# Designing an antibody Fv against a FeoA-like protein

The target was a ferrous iron transporter FeoA-like domain-containing protein, possibly just one domain of it.

Target sequence: MKTLGDVAVGDSSVIVKLHGTGALRRHLMDMGLIKGTAFKVVKVAPLGDPVQITVRGYELSIRKEEAAIVEVE

Starting Fv, numbered sequentially along each chain: VH: QVQLQQSGAELVRPGTSVKVSCKASGYTFTDHATQWIKQRPGQGLEWIGVIDQAVGYTDYNANFKGKATLTADKSSSIVYMQLSSLTSDDSAVYFCAREDDDDFIALEYWGQGTTLTVSS VL: DVVMTQTPLSLPVSLGDQASISCSSSQSLLDSDGNTYLHWYLQKPGQSPKLLIYKASNRFSGVPDRFSGSGSGTYFTLKISRVEAEDLGVYFCSQNLQEPETFGGGTKLEIK

The two are predicted to dock like this:
Amino acid sequence: MKTLGDVAVGDSSVIVKLHGTGALRRHLMDMGLIKGTAFKVVKVAPLGDPVQITVRGYELSIRKEEAAIVEVE
Amino acid sequence: QVQLQQSGAELVRPGTSVKVSCKASGYTFTDHATQWIKQRPGQGLEWIGVIDQAVGYTDYNANFKGKATLTADKSSSIVYMQLSSLTSDDSAVYFCAREDDDDFIALEYWGQGTTLTVSS
Amino acid sequence: DVVMTQTPLSLPVSLGDQASISCSSSQSLLDSDGNTYLHWYLQKPGQSPKLLIYKASNRFSGVPDRFSGSGSGTYFTLKISRVEAEDLGVYFCSQNLQEPETFGGGTKLEIK
């Protein structure tokens, strides 16, 4: 299974499923990370946290632990 | 049909550890997170924590950090809860429960419970 | 942690009575998605809890329509229009808007 945390800088993918708890899932959905959404990884901070992505024309910073529960294509 | 089959009752001594199992059947194991709930006699329900076995994510109630450890075996469809450094306060019935696939709205299916008795 | 408070602790009834159980939360359970993350469970003697009502007012599959949930924000009510023997047990409300998930202390529905 591939996660958002596995996507290299400069690459794009599509969200397949949000894992995790209901509260964590709701948080990610509120940020616009829902099934079928395309995104691109634009940079990763030196310690791997946070991961910066673009989605729907805006930028998001994703915690490493959050990126690890987002299943992607 | 969805089933969560828990391991049998345990009678253990203080200071030891125990590992309770929860075997899932009737659904795709990696599609649903599993939660653990404690119920002491005459007391309410207390959330222990959650494991999303698909990605290895765990989170714990602060009251159980250092006490409970959740793991899973995807090949056998079993979730485990290890309780360490047992005391009489750990005597309780422990339930595993499955979250809903969409929106994680509630705990739809529960195991039958595992009674743990810690006695000297 | 979100504190869940149930009243009454014990509710003696006769079969056929209407029963009403209250649950309050220390903070709103309404999320920005428009859903209220308040759920009701019934634990019959010697059994595990079973889901009755999710998101304040939705009956879970197979739950009789004599059960209804209502409320929003911080105050919620579970009603049983005509109590049957199979309805006896301990009722718990819960919230999972915020971790840790928390439960009310329970309301025992029993025959007087």

Every structure and binding outcome here was computed rather than measured.

## Design 1

Once VH D52N and VL Y37N were made, the Fv was predicted to grip the target more loosely than the template, initially the starting design. In CDR-H2, VH Asp52 had lain against target His19 and Gly20, hydrogen-bonding to the Gly20 backbone. In CDR-L1, VL Tyr37 had rested against target Arg26. The variant had no reliable pose, so losing either the charge or the ring could have been responsible.

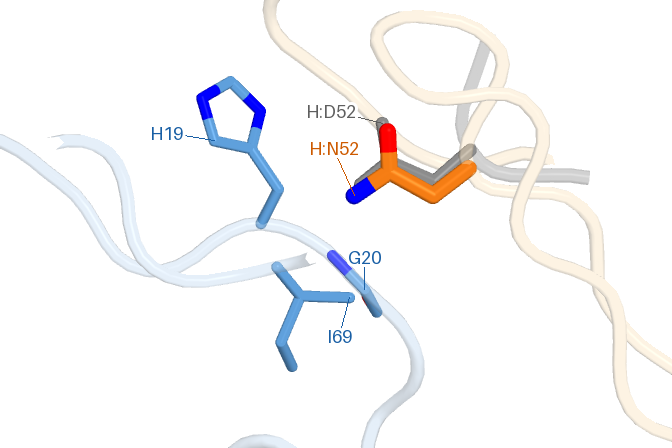
VH D52N beside target His19, Gly20 and Ile69, with the old side chain gray, the new one orange and target residues blue. The close-ups each come from a single predicted structure, whose polar contacts are dashed; the text follows the consensus of the predictions, so the two can differ.

## Design 2

Think of VH A54T with VL Y37W as a downgrade to predicted binding. VH Ala54, in CDR-H2, had only grazed target Met1 and His19. Both replacements added bulk, and tryptophan may have fitted poorly beside target Arg26, but the pose was too uncertain to tell.

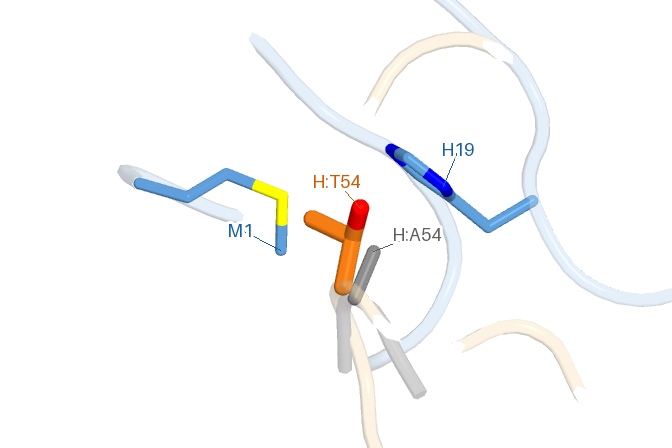
VH A54T near target Met1 and His19.

## Design 3

Due to VL L38Y and VL E99Y, the modelled interaction was undermined. VL Leu38, in CDR-L1, had made no consistent target contact, whereas VL Glu99, in CDR-L3, had hydrogen-bonded to target Thr21. No dependable pose emerged. A rigid ring may have been unable to replace that flexible polar side chain.

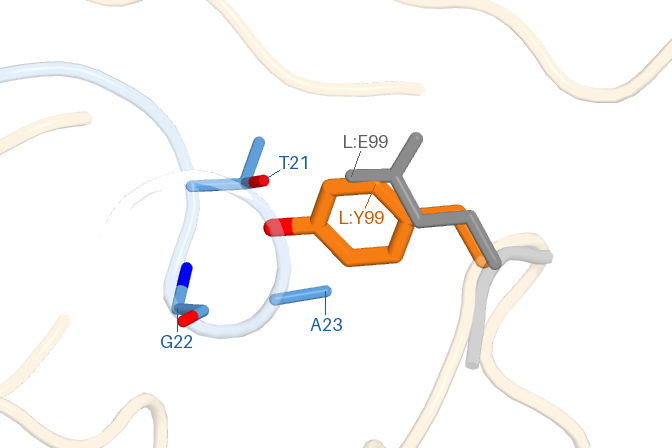
VL E99Y laid onto the template's pose, near target Thr21, Gly22 and Ala23.

## Design 4

The outcome of VH V50K and VH D102K for predicted engagement was essentially no change, and the template stayed. In CDR-H2, VH Val50 had touched target Thr21, while lysine hydrogen-bonded to the target Gly20 backbone. In CDR-H3, VH Lys102 made a backbone hydrogen bond with target Arg25, where aspartate had lacked a steady contact. Extra hydrogen bonds did not guarantee a gain.

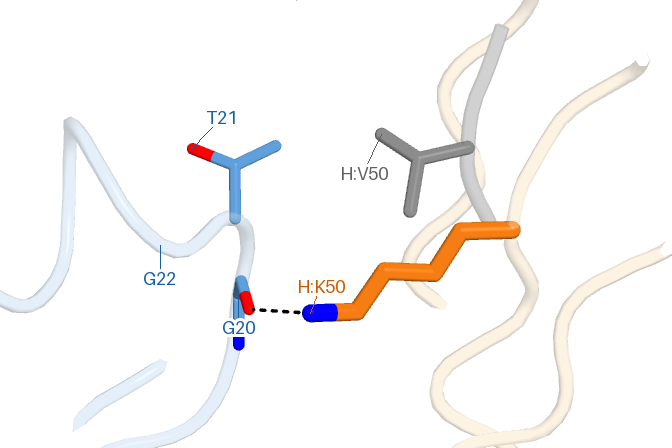
VH V50K beside target Gly20, Thr21 and Gly22.

## Design 5

With VH D101W and VL L97G in place, the Fv was expected to hold the target less firmly. VH Asp101, in CDR-H3, had formed a salt bridge with target Lys17 and a backbone hydrogen bond with target Arg25. VL Leu97, in CDR-L3, had made a backbone hydrogen bond with target Arg26. The variant could not be placed reliably. Tryptophan cannot form a salt bridge, and glycine may have loosened its loop.

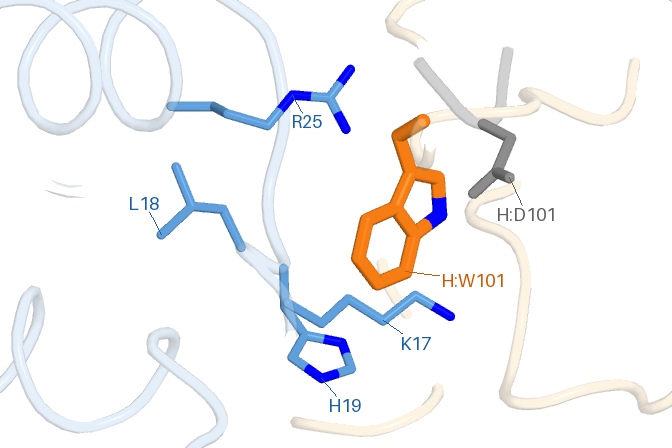
VH D101W near target Lys17, Leu18, His19 and Arg25.

## Design 6

VH A54G with VL E101Y amounted to an upgrade in predicted binding, and this design became the template. VL Glu101, in CDR-L3, had lacked a steady contact, but tyrosine hydrogen-bonded to target Thr21 and the Gly22 backbone. VH Gly54 merely brushed target Met1. Elsewhere, VH Val55 lost contact with target Met1, and VH Phe104 with target Arg25. The tyrosine's reach offered a plausible explanation, though neither mutation was tested alone.

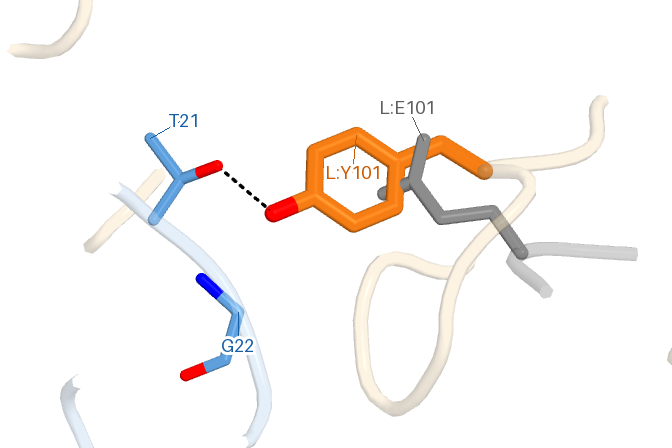
VL E101Y beside target Thr21 and Gly22.

## Design 7

Due to VH V50D, VH Y57R and VL L97F, the computed interaction was weakened. VH Tyr57, in CDR-H2, had covered target Gly20 and Ile69, whereas arginine only skimmed target Leu24, Glu65 and Ile69. VH Asp50 hydrogen-bonded to target Thr21, and VL Phe97 kept the backbone bond with target Arg26. VL Asp31 gained a salt bridge to that arginine, but VH Glu99 lost its bridge to target Arg25. Losing both ring packing and that bridge may have outweighed the gains.

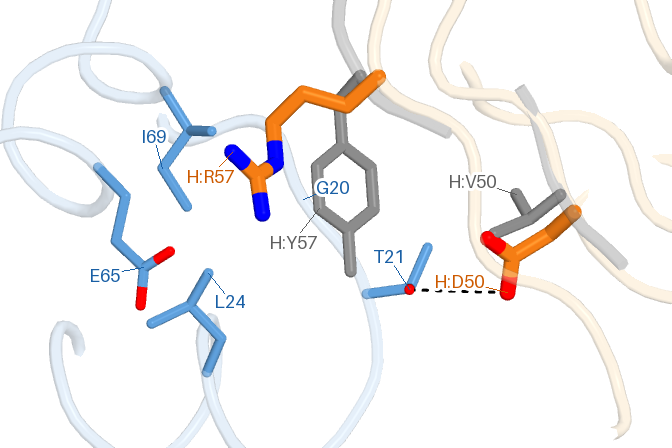
VH Y57R and V50D near target Gly20, Thr21, Leu24, Glu65 and Ile69.

## Design 8

The outcome of VH D52Q and VL E99L for predicted engagement was a large loss. In the template, VH Asp52 had hydrogen-bonded to target His19 and the Gly20 backbone, and VL Glu99 to target Thr21. No trustworthy pose remained. Glutamine is longer than aspartate and uncharged, and leucine's side chain cannot hydrogen-bond, so both sites may have suffered.

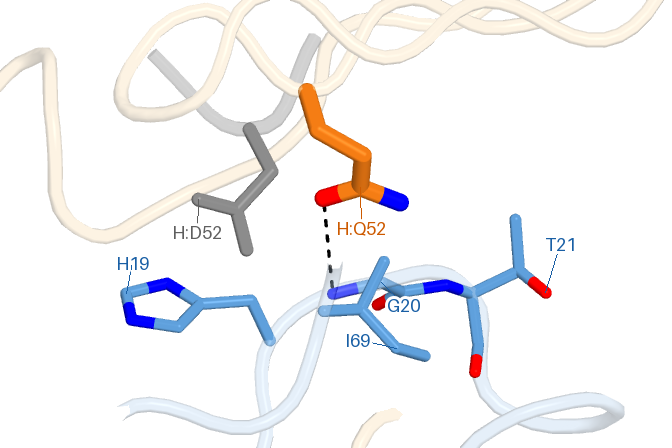
VH D52Q near target His19, Gly20, Thr21 and Ile69.

## Design 9

Once VH D31L, VH G54R and VL L97I were made, the modelled grip was looser than the template's. VH Asp31, in CDR-H1, had made a backbone hydrogen bond with target Lys17, while leucine only grazed target His19. VH Arg54 leaned against target Met1, and VL Ile97 kept the backbone bond with target Arg26. The pose shifted, adding contacts with target Thr21 and Arg25 but costing VH Asp52 its bonds to target His19 and Gly20, probably a poor exchange.

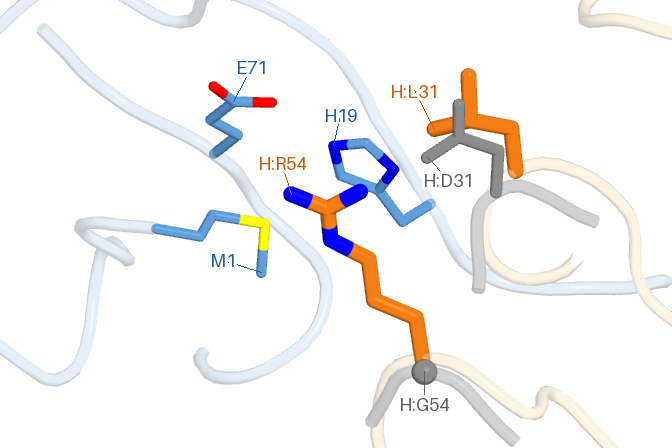
VH D31L and G54R near target Met1, His19 and Glu71, with the template laid onto the new pose.

## Design 10

Think of VH T30R, VL D31E and VL Q98Y as a step down in expected binding. VL Asp31, in CDR-L1, had brushed target Arg26, but the longer glutamate lay near target Asp30, where like charges may have repelled. VH Arg30, in CDR-H1, kept threonine's faint contact with target His19 but not Met1. VL Tyr98, in CDR-L3, lost glutamine's light touch on target Arg26.

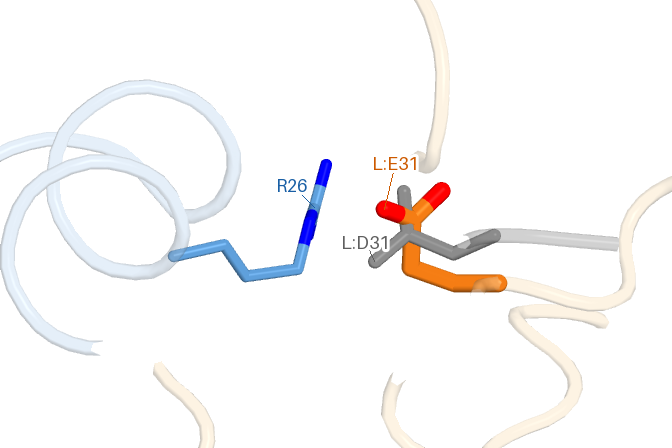
VL D31E near target Arg26.

## Design 11

After VH V50D, VH G54L and VL N96W, the predicted interaction was largely undisturbed, and the template stayed. VH Asp50 firmed up valine's faint contact with target Thr21, adding a hydrogen bond, and VH Leu54 settled against target Met1 and His19. In CDR-L3, VL Trp96 kept asparagine's backbone bond with target Arg26. However, VH Asp31 lost its bond to target Lys17, and VH Asp52 its hold on target His19. Gains and losses apparently cancelled.

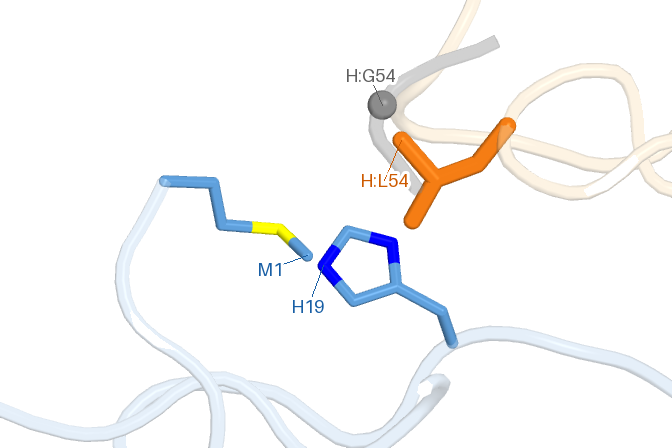
VH G54L beside target Met1 and His19.

## Design 12

The outcome of VH D52L and VH E99V for computed engagement was a large loss. Hydrophobic side chains replaced both VH Asp52, which had bonded to target His19 and Gly20, and VH Glu99 in CDR-H3, which had formed a salt bridge with target Arg25. The pose became unreliable, plausibly because neither replacement could satisfy those polar partners.

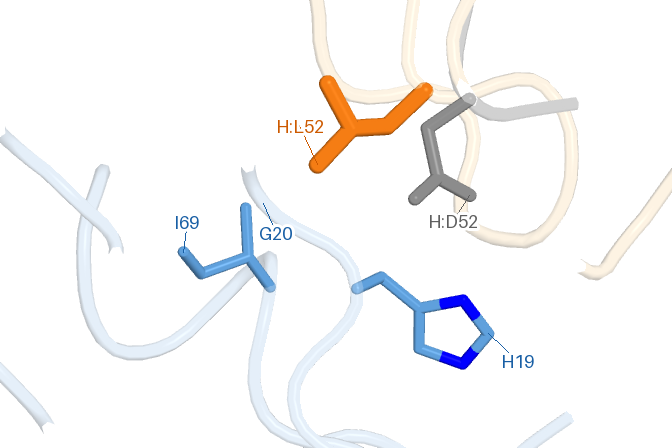
VH D52L near target His19, Gly20 and Ile69.

## Design 13

Once VL N96D and VL E99Q were made, the Fv was predicted to grip far more tightly, and this design became the template. VL Asp96 kept the backbone bond with target Arg26, although VL Leu97 lost its own. VL Gln99 nestled against target Thr21 in place of glutamate's hydrogen bond. In CDR-H3, VH Glu99 gained a bond to the target Gly22 backbone, and VH Phe104 settled against target Gly22 and Arg25. Moving negative charge toward target Arg26 may have helped seat the loops, but the mutations' contributions could not be separated.

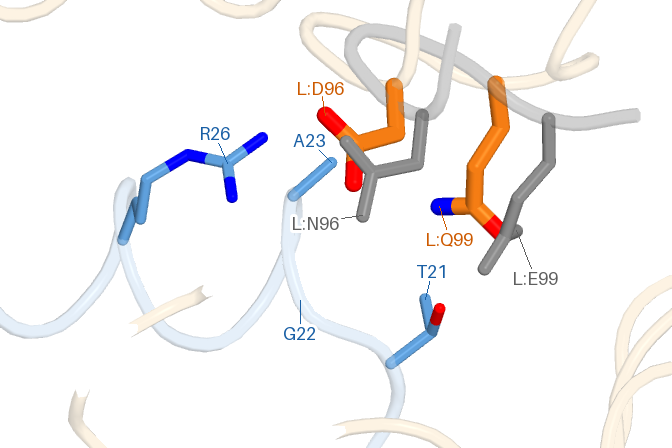
VL E99Q and N96D near target Thr21, Gly22, Ala23 and Arg26.

## Design 14

VH D31N with VH D102G counted as a downgrade to modelled binding. VH Asn31 kept the backbone bond with target Lys17 and added packing there, while VH position 102 still made no steady contact. VL Leu97 regained its bond with target Arg26, but VL Gln99 and Tyr101 lost their packing against target Thr21. The local contacts did not explain the loss, though removing acidic residues could have reduced attraction to this basic patch.

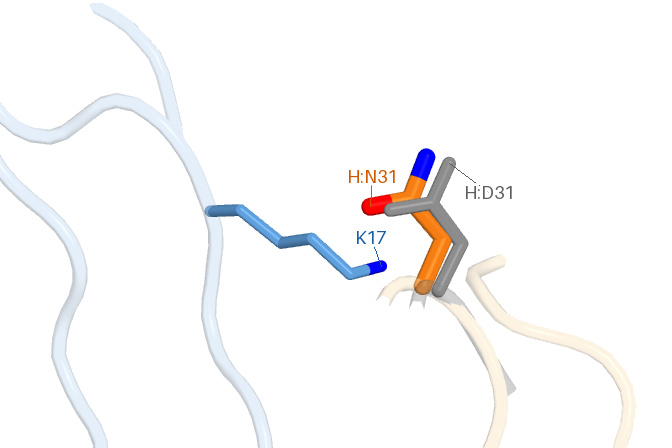
VH D31N beside target Lys17.

## Design 15

Due to VH D52S and VH Y57D, the predicted interaction was undermined. VH Ser52 kept the bond to the target Gly20 backbone but lost target His19. VH Tyr57 had spanned target Gly20, Thr21, Leu24 and Ile69, whereas aspartate reached only Gly20. The pose shifted, and VH Phe104 lost contact with target Gly22 and Arg26. New polar contacts from VH Asp59 and VL Asp31 apparently could not replace the lost packing.

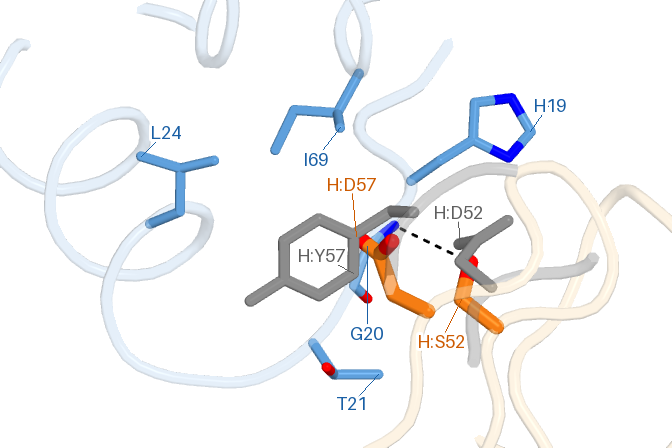
VH Y57D and D52S near target His19, Gly20, Thr21, Leu24 and Ile69.

## Design 16

The outcome of VH Q53P, VL F60A and VL L97V for predicted engagement was an improvement, and this design became the template. Neither VH position 53, in CDR-H2, nor VL position 60, in CDR-L2, touched the target steadily before or after. VL Val97, like leucine, just grazed target Ala23 and Arg26. Meanwhile, VL Asp31 exchanged its closeness to target Asp30 for a salt bridge with target Arg26. Any benefit was probably indirect, perhaps through loop shape.

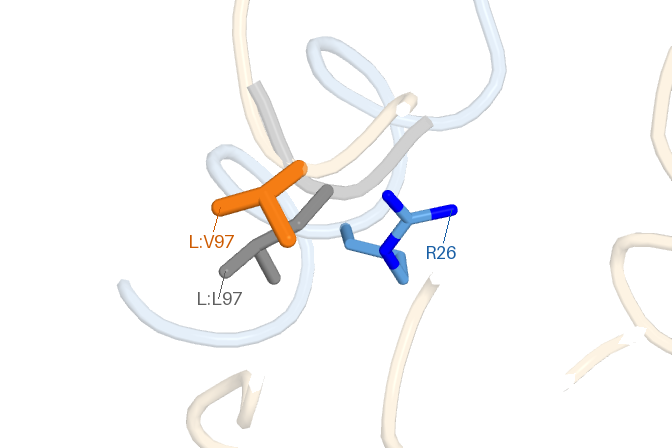
VL L97V near target Arg26.

## Design 17

With VH Y57F and VL Y37E, the Fv was expected to grip far more loosely, and the template stayed. VH Tyr57 had rested against target Gly20, Leu24 and Ile69, and VL Tyr37 against target Arg26. No credible pose was found. Phenylalanine removed only a hydroxyl, so losing the VL ring was the likelier cause, despite glutamate's complementary charge, but this remained untested.

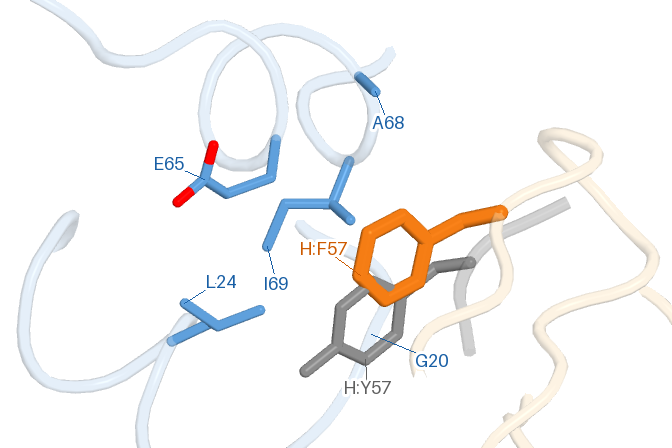
VH Y57F near target Gly20, Leu24, Glu65, Ala68 and Ile69.

## The resulting Fv

Design 16 was the best overall, with a confidently modelled interface and predicted binding far better than at the start. It carried VH Q53P and A54G, plus VL F60A, N96D, L97V, E99Q and E101Y.

Its sequence: VH: QVQLQQSGAELVRPGTSVKVSCKASGYTFTDHATQWIKQRPGQGLEWIGVIDPGVGYTDYNANFKGKATLTADKSSSIVYMQLSSLTSDDSAVYFCAREDDDDFIALEYWGQGTTLTVSS VL: DVVMTQTPLSLPVSLGDQASISCSSSQSLLDSDGNTYLHWYLQKPGQSPKLLIYKASNRASGVPDRFSGSGSGTYFTLKISRVEAEDLGVYFCSQDVQQPYTFGGGTKLEIK

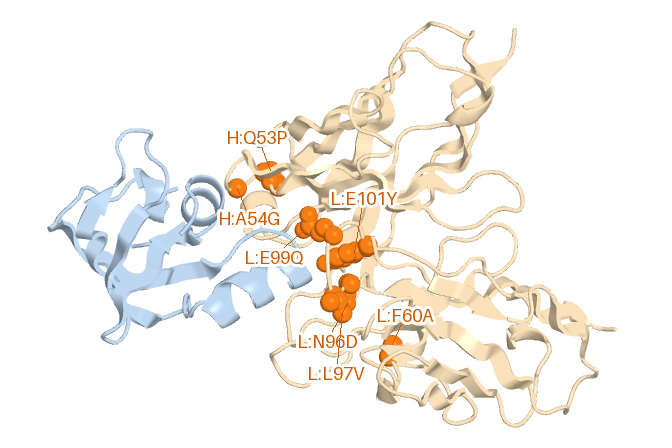
The final complex, with the target pale blue, the Fv pale orange and side chains that differ from the start as orange spheres.

## What this target wants from a binder

The predictions favored acidic side chains facing the target's basic residues: VH Asp101 with Lys17 and Arg25, VH Glu99 with Arg25, and VL Asp31 with Arg26. Aspartate also featured at VH position 31, near target Lys17, and VL position 96, near target Arg26.

At the target's His19–Thr21 loop and the following helix, they favored well-placed hydrogen-bonding groups: VH Asp52 for His19 and Gly20, VL Gln99 for Thr21, and VL Tyr101 for the Gly22 and Ala23 backbone. Aromatic rings supplied much of the packing, with VH Tyr57 against target Gly20, Leu24 and Ile69, VH Phe104 against target Gly22, Arg25, Arg26 and Met29, and VL Tyr37 against target Arg26.

Every design that replaced VH Asp52, VH Tyr57 or VL Tyr37 was predicted to bind worse. The predictions also argued against leucine or tyrosine at VL position 99, hydrophobic replacements for VH Glu99 or Asp101, and acid reaching toward target Asp30. VH positions 50 and 54 appeared more tolerant. Because mutations always came in groups, each single-position preference remained an inference.